# Side-chain substitutions at an antibody interface with 6-carboxy-5,6,7,8-tetrahydropterin synthase

An aspartate, set among the helices and loop of a surface mixing charged and nonpolar residues, marked the site studied on 6-carboxy-5,6,7,8-tetrahydropterin synthase from Caldilineae. Nothing was measured in a laboratory: all structures were predicted, and each effect was judged from the computed interface.

Target sequence: MYTLAIRRSFIAQRLPAAGGREGGLRSHHYLAEFMLEGEGLDSNGYLVDFEDLGVQVEAVIDAFRDQTLDEIDAFAGLHPSIELFSRILCQRLDDLLYAPNVAAISIKLWEDEQAWAAYDLERA

Starting antibody Fv: VH: EVQLQQSGAELVKAGASVKLSCPASGLSITDFGMHWVKQRPEQGLEWIGRIFPEAGDIKFDPKFQGKATITADTSSNTAYLQLSSLTSEDTAVYYCARMAASEEDYWGQGTTLTVSS VL: DIQMTQSSSSFSVSLGDRVTITCKATEDVHGWLAWYQQKPGSAPRLLISGASTLRTGVPSRFSGSGSGKDYTLSITSLQTEDVATYYCQQYFKVPRTFGGGTKLEIK

The predicted pose of the binder on its target:
Amino acid sequence: MYTLAIRRSFIAQRLPAAGGREGGLRSHHYLAEFMLEGEGLDSNGYLVDFEDLGVQVEAVIDAFRDQTLDEIDAFAGLHPSIELFSRILCQRLDDLLYAPNVAAISIKLWEDEQAWAAYDLERA
Amino acid sequence: EVQLQQSGAELVKAGASVKLSCPASGLSITDFGMHWVKQRPEQGLEWIGRIFPEAGDIKFDPKFQGKATITADTSSNTAYLQLSSLTSEDTAVYYCARMAASEEDYWGQGTTLTVSS
Amino acid sequence: DIQMTQSSSSFSVSLGDRVTITCKATEDVHGWLAWYQQKPGSAPRLLISGASTLRTGVPSRFSGSGSGKDYTLSITSLQTEDVATYYCQQYFKVPRTFGGGTKLEIK
């Protein structure tokens, strides 16, 4: 299995889980690491061209960058936790990425230096 | 089999209120959002709002604030749309739907509401 | 709110035609765009989600494309059963909003 990863950071806003009088929008600095796995390389020796992957990853992140996550329908009215957000980001990249030699996509998402959540997706 | 079995047609006088029901079977309304859509022949489809019963979250299009109330009863697995102060503008077909877009949709058959003077 | 505009309210078409229906958003919806088909007396049917993902049971002559604010539904080799009204819907932000619809009519 070949593995590669790409990281991007971005800022988005959300309400606190508790809400209420303390609950103005707060900015959160996210670090997203997308990891791709596969057994085959293309004719250039790549699992995926990093420039092409970078374009797709930016497209995924751009929908959320500088947005109020609580307004985004994909969260289904749930608190935009890093667990839920990691799944949404991973599934969106899976939808956009044309790379038949990639067998799995995973994401690790930090909202601070110490805490992260992950979502793993095996491609059919 | 998933079914959204909407209540039957309603004929109601202007100024009254009506409560339309959307009992669901084959899925739990607590697991998914239930949406309401209005259709007048000349205006096409209008999203009214939705409820996520588990989250307790209700959203409306601002055009329907004060007109529409969306509720759910999880024990009967039923979503409701109440319309108040009915006018002729409320004459329409009202659909309930599970609109998950990334998964399969399920739509009720629609309830025709006619508001008479 | 994000407004969705379908520039044509109707098309006159012939069987076998290639038909293109367009939809424009007032804000970037990032590909969170659905296409619905509706026939008289029936509820809408989801054809395409995610701008380009064809739903189960929808014939392959339907396709969707676009990004940003501009989206397109295409039907190749139009069939009799494709005569309907087609709506786009953005589901990026609440409230969800539909386009005004595009009705296909046989010449």
């Amino acid at each position: 299995m070949y593995t590669l990863a790409i990281r991007r950071s971005f800022i988005a806003q959300r309400l606190p889980a508790a809400g209420g009088r303390e609950g103005g929008l707060r900015s959160h600095h996210y670090l997203a690491e997308f990891m791709l796995e596969g057994e085959g390389l293309d004719s250039n020796g790549y699992l995926v061209d990093f420039e092409d992957l970078g374009v797709q990853v930016e497209a995924v992140i751009d929908a959320f960058r500088d947005q109020t996550l609580d307004e985004i329908d994909a969260f289904a009215g749930l608190h935009p936790s890093i667990e839920l957000f990691s799944r949404i980001l991973c599934q969106r990249l899976d939808d956009l990425l044309y790379a038949p030699n990639v067998a799995a996509i995973s994401i690790k998402l930090w909202e601070d230096e110490q805490a992260w959540a992950a979502y793993d997706l095996e491609r059919a | 089999e998933v079914q959204l079995q909407q209540s039957g047609a309603e004929l109601v006088k202007a100024g009254a209120s009506v409560k339309l029901s959307c009992p669901a079977s084959g899925l739990s309304i607590t697991d998914f959002g239930m949406h309401w859509v209005k259709q007048r022949p000349e205006q096409g489809l209008e999203w009214i709002g939705r409820i996520f019963p588990e989250a307790g979250d209700i959203k409306f299009d601002p055009k329907f604030q004060g007109k529409a109330t969306i509720t759910a009863d999880t024990s009967s697995n039923t979503a409701y749309l109440q319309l108040s102060s009915l006018t002729s503008e409320d004459t329409a077909v009202y659909y309930c739907a599970r609109m998950a877009a990334s998964e399969e949709d399920y739509w009720g058959q629609g309830t025709t509401l006619t508001v008479s003077s | 709110d994000i407004q969705m505009t379908q520039s044509s309210s109707s098309f006159s078409v012939s069987l076998g035609d290639r038909v293109t229906i367009t939809c424009k958003a007032t804000e970037d919806v990032h590909g969170w765009l659905a296409w619905y088909q509706q026939k008289p007396g029936s509820a809408p049917r989801l054809l395409i989600s995610g701008a380009s993902t064809l739903r189960t049971g929808v014939p392959s002559r339907f396709s969707g494309s676009g990004s940003g604010k501009d989206y397109t539904l295409s039907i190749t080799s139009l069939q009799t059963e494709d005569v309907a009204t087609y709506y786009c819907q953005q589901y990026f932000k609440v409230p969800r909003t539909f386009g005004g619809g595009t009705k296909l009519e046989i010449k």

Numbering ran sequentially along each chain. In the starting model, that aspartate, target D73, formed a salt bridge with light R96, while light W32 lay against target F64, A74 and R92. Each round modified the working design, the best obtained up to that point, and was compared with it.

## Heavy F52N and light S52V

Predicted affinity increased greatly with heavy F52N and light S52V, and both were kept. In CDR-H2, the phenylalanine had rested on target A76, whereas the smaller, polar asparagine only grazed A76 and L78. The CDR-L2 valine brushed target D95 and L96, where serine had made no lasting contact. Heavy R50 gained a salt bridge to target D73, while light K93 lost one to E71. The interface seemed to have resettled, but neither substitution could be credited alone.

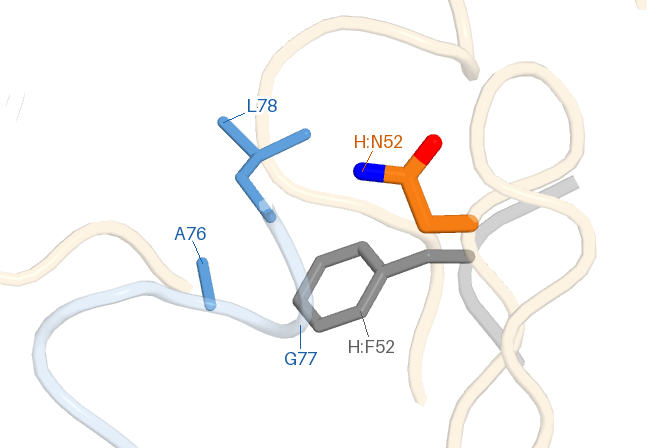
Heavy F52N beside target A76, G77 and L78, with the old side chain gray, the new one orange and target residues blue. Only one of the repeated predictions is pictured each time, with dashes for its possible hydrogen bonds; the text follows the consensus of the predictions, so the two can differ.

## Light F92Y

The calculation favored light F92Y, which joined the working design. Both CDR-L3 rings touched target I72, and both residues paired with D73 backbone to backbone. Tyrosine exchanged a contact with target Q67 for one with A63 and hydrogen-bonded to the A63 backbone, suggesting that its hydroxyl anchored the ring.

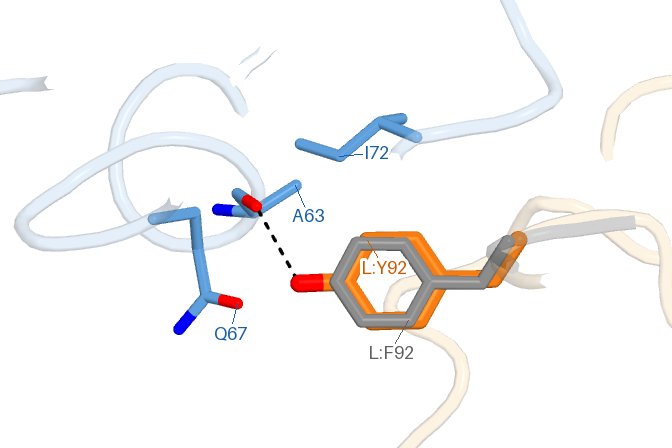
Light F92Y with target A63, Q67 and I72.

## Heavy D57S and light T53N

Heavy D57S with light T53N was strongly disfavored by the calculation. The aspartate had only skimmed target G77, while the CDR-L2 threonine had hydrogen-bonded to target D95. The variant could not be placed reliably, so the cause remained unresolved.

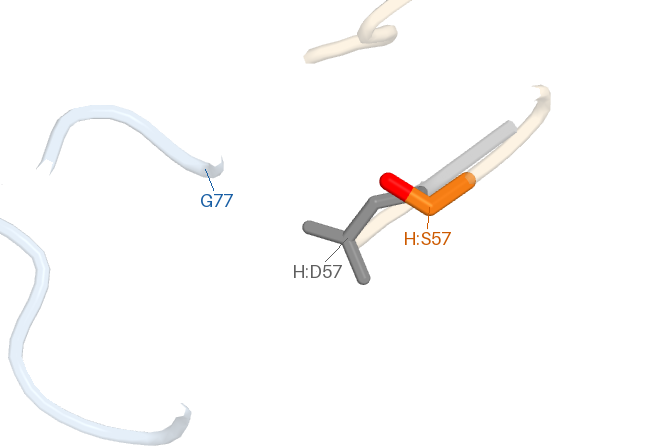
Heavy D57S near target G77, overlaid on the earlier design's pose.

## Light K93S and R96K

Predicted affinity fell sharply with light K93S and R96K. These CDR-L3 positions had supplied a hydrogen bond to target Q67 and a salt bridge to D73, respectively. Serine has less reach than lysine, and lysine lacks arginine's broad hydrogen-bonding group. Either could have mattered, but no dependable model of the complex emerged.

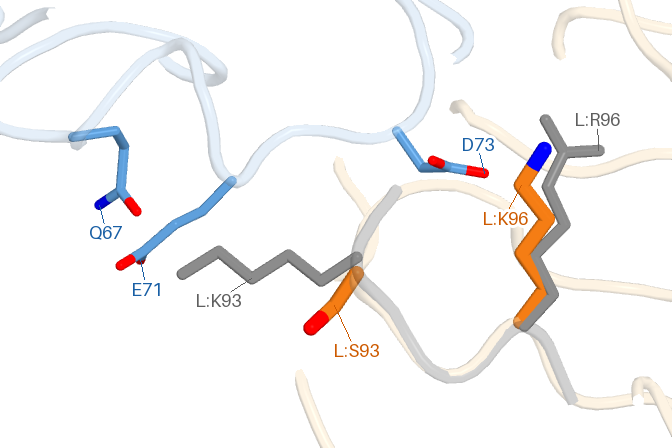
Light K93S and R96K with target Q67, E71 and D73, overlaid on the earlier design's pose.

## Heavy N52F and light H30Y

Combining heavy N52F with light H30Y greatly decreased predicted affinity. The CDR-L1 tyrosine reproduced histidine's contacts with target D62, A63 and R92. Phenylalanine returned to target A76, while light V52 and T53 lost hold of D95 and light Y91 lost its backbone bond to A74. The bulkier heavy residue may have shifted the whole Fv.

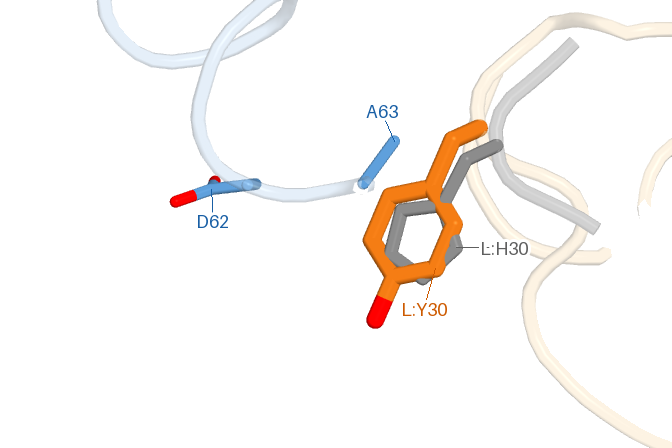
Light H30Y with target D62 and A63.

## Light H30Y

Alone, light H30Y left predicted affinity essentially unchanged and was not retained. Either ring lay against target D62 and A63, and the hydrogen bond to target R92 came from the binder's backbone. This implicated heavy N52F in the preceding loss.

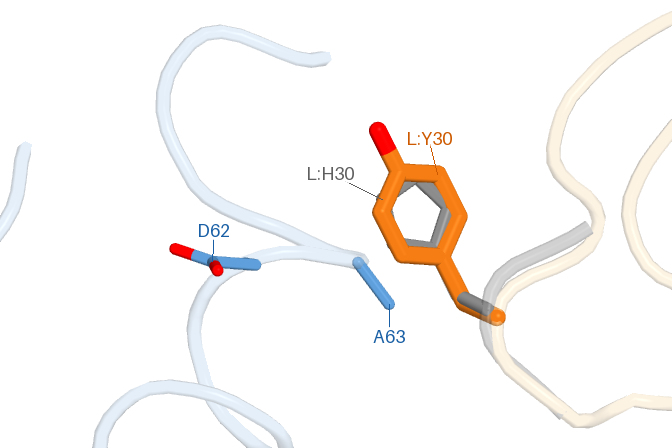
Light H30Y beside target D62 and A63.

## Light G50A

The calculation disfavored light G50A. The backbone hydrogen bond from this CDR-L2 position to target R92 survived, but nearby light V52 lost contact with target D95. Even a methyl group may have hindered the loop's close approach.

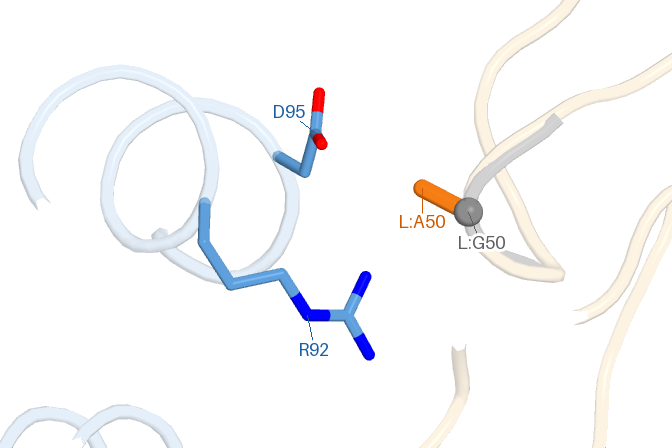
Light G50A with target R92 and D95.

## Light H30Y and V94S

Light H30Y with V94S was neutral in the calculation, and neither was adopted. Tyrosine again matched histidine, while the CDR-L3 serine replaced valine's nonpolar contact with target D73 by a hydrogen bond. Heavy-chain contacts gained along target A76 to L78 may have offset light-chain losses at A74 and D95.

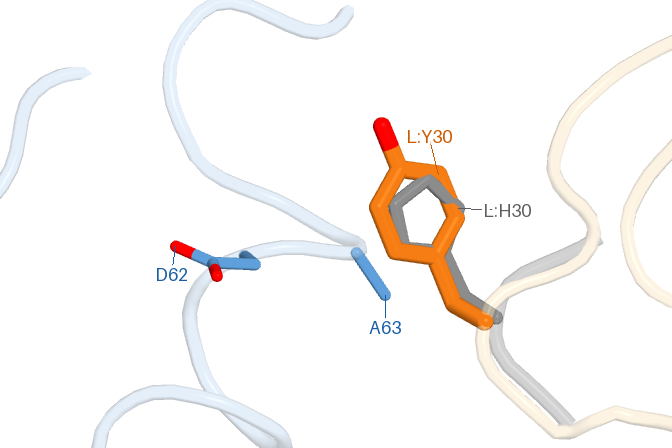
Light H30Y against target D62 and A63.

## Heavy R50S

Predicted affinity decreased with heavy R50S. The CDR-H2 arginine had formed a salt bridge with target D73, whereas the short, uncharged serine made no persistent contact. Light Y91 also lost its backbone bond to target A74. The aspartate thus appeared to benefit from positive charge supplied by both chains.

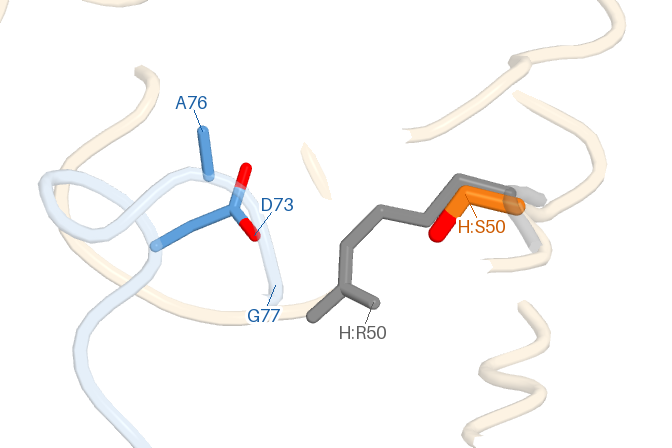
Heavy R50S with target D73, A76 and G77.

## Heavy S102L and light W32F

Heavy S102L with light W32F was favored by the calculation, and both were carried forward. In CDR-H3, serine's hydrogen bonds to target R87 and Q91 gave way to leucine lying against R87, I88 and Q91, whose carbon chains offer nonpolar surface. The smaller CDR-L1 ring kept tryptophan's contacts with target F64, A74, I88 and R92. Light R96 gained a hydrogen bond to the target D73 backbone, while light G31 lost its bond to R92. Better nonpolar fit around I88 was plausible, although the substitutions were not separated.

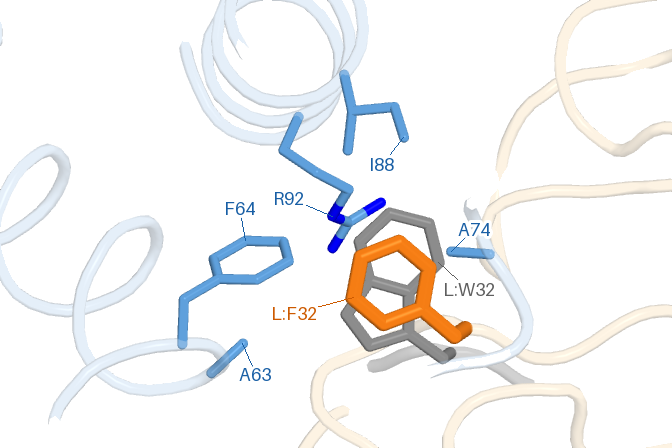
Light W32F with target A63, F64, A74, I88 and R92.

## Light Y92F

Reverting with light Y92F lowered predicted affinity. Phenylalanine preserved the contacts with target A63, I72 and D73 except for the hydrogen bond to the A63 backbone, supporting a role for the hydroxyl itself.

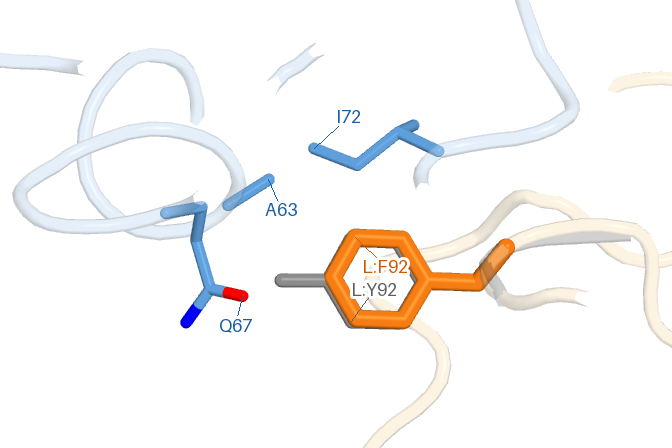
Light Y92F with target A63, Q67 and I72.

## Heavy N52D and light Y92F

The calculation strongly disfavored heavy N52D with light Y92F. The bond to target A63 again disappeared, as did a hydrogen bond that heavy N52 had by then formed with the target G77 backbone. Because the decrease exceeded that for light Y92F alone, aspartate probably added a penalty, perhaps by placing a charge against the loop.

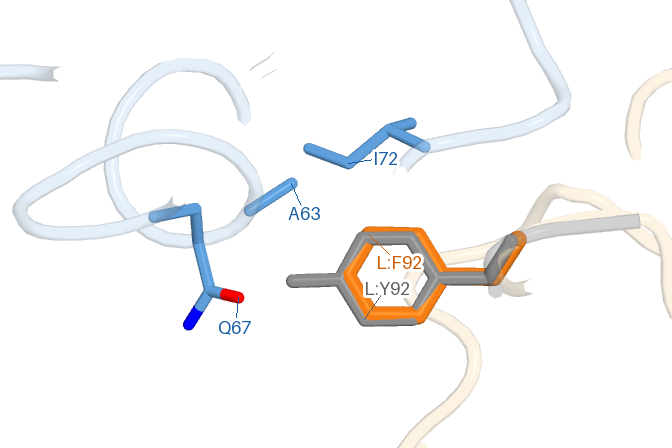
Light Y92F beside target A63, Q67 and I72.

## Light V94S

Light V94S made no appreciable difference to predicted affinity, so valine stayed. Serine again hydrogen-bonded to target D73, but light R96 lost its bond to that residue's backbone and heavy N52 lost contact with target G77. These changes may have balanced, and asparagine's bond to G77 appeared dispensable here.

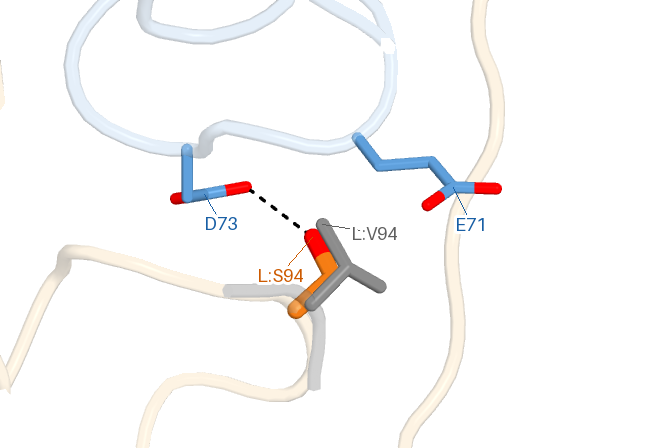
Light V94S with target E71 and D73.

## Light Y92L

A large decrease in predicted affinity followed light Y92L. Only the backbone pairing with target D73 remained, as leucine engaged neither A63 nor I72. Since phenylalanine had cost less, the ring apparently contributed in addition to the hydroxyl.

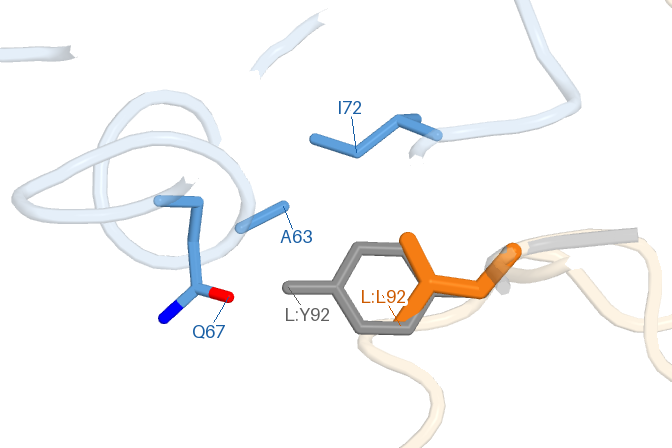
Light Y92L with target A63, Q67 and I72.

## Light H30Y

In the updated working design, light H30Y was again neither favored nor disfavored by the calculation, and histidine remained. The contacts with target D62, A63 and R92 persisted, and the hydroxyl found no new partner.

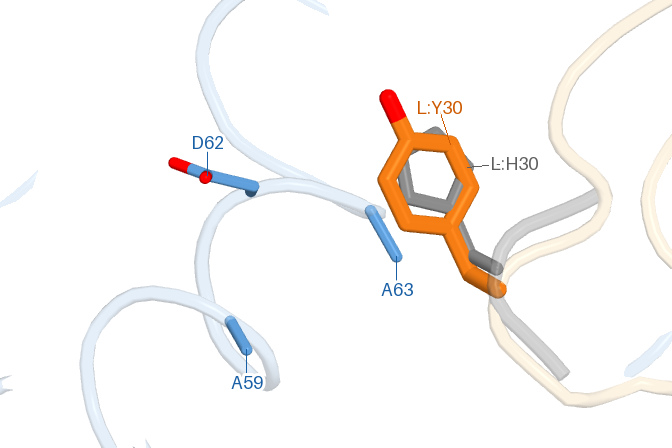
Light H30Y with target A59, D62 and A63.

## Heavy E103D and light H30Y

Predicted affinity held steady with heavy E103D and light H30Y, which were not kept. The shorter CDR-H3 acid still formed a salt bridge with target R87, whose flexible side chain presumably accommodated either length. Tyrosine retained histidine's contacts.

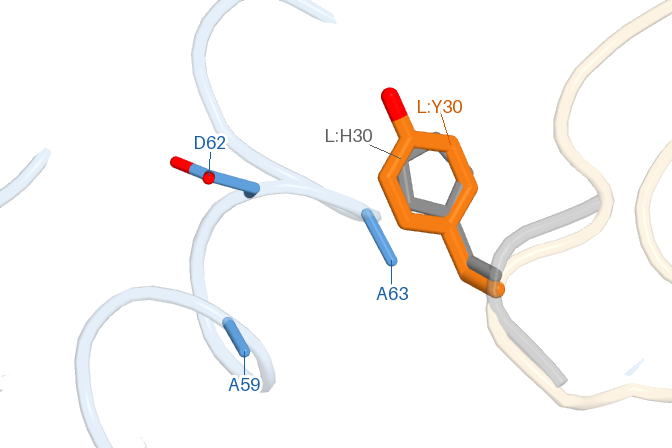
Light H30Y near target A59, D62 and A63.

## Heavy D31L

The calculation was indifferent to heavy D31L, and it was set aside. Both aspartate and leucine at this CDR-H1 position made only glancing contact with target L78, probably too little for their different chemistry to matter.

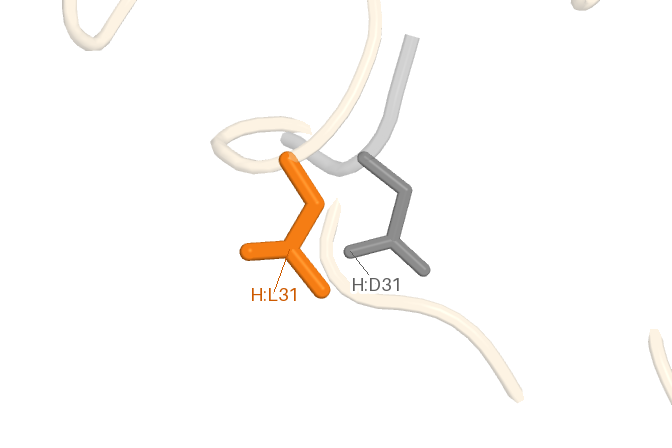
Heavy D31L, with no target residue close enough to be drawn.

## The resulting design and the target's preferences

The best design overall arose in round 10 and carried heavy F52N and S102L with light W32F, S52V and F92Y. Its interface was modelled with confidence, and its predicted affinity far exceeded that of the starting Fv.

Final sequence: VH: EVQLQQSGAELVKAGASVKLSCPASGLSITDFGMHWVKQRPEQGLEWIGRINPEAGDIKFDPKFQGKATITADTSSNTAYLQLSSLTSEDTAVYYCARMAALEEDYWGQGTTLTVSS VL: DIQMTQSSSSFSVSLGDRVTITCKATEDVHGFLAWYQQKPGSAPRLLISGAVTLRTGVPSRFSGSGSGKDYTLSITSLQTEDVATYYCQQYYKVPRTFGGGTKLEIK

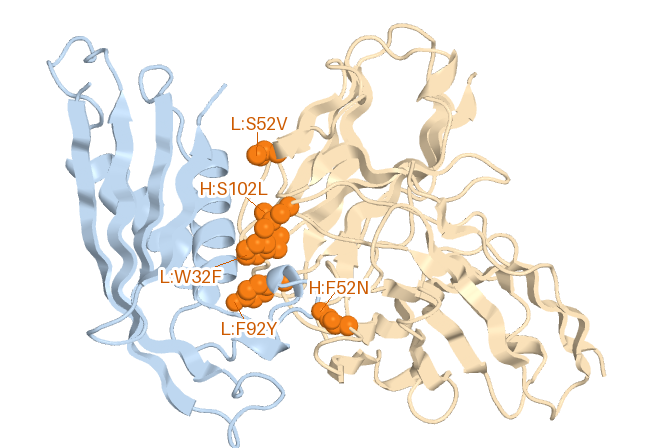
The final complex, with the target pale blue, the binder pale orange and side chains differing from the start as orange spheres.

The predictions favored an interface centered on target D73, flanked by arginines at heavy 50 and light 96, although only the former was tested alone. Light 92 was best served by tyrosine, with its ring against target A63 and I72 and its hydroxyl reaching the A63 backbone. Heavy 52 suited a small, neutral amide beside the target loop, and light 50 suited glycine. Leucine at heavy 102 and phenylalanine at light 32 were favored as a pair around target I88. There was latitude for either ring tried at light 30, valine or serine at light 94, either acid at heavy 103, and aspartate or leucine at heavy 31.

The calculations argued against bulk or negative charge at heavy 52, enlarging light G50, removing the charge of heavy R50, and stripping the hydroxyl or ring from light Y92. They also disfavored, as pairs, heavy D57S with light T53N and light K93S with R96K, which disturbed the binder's partners for target D95, Q67 and D73.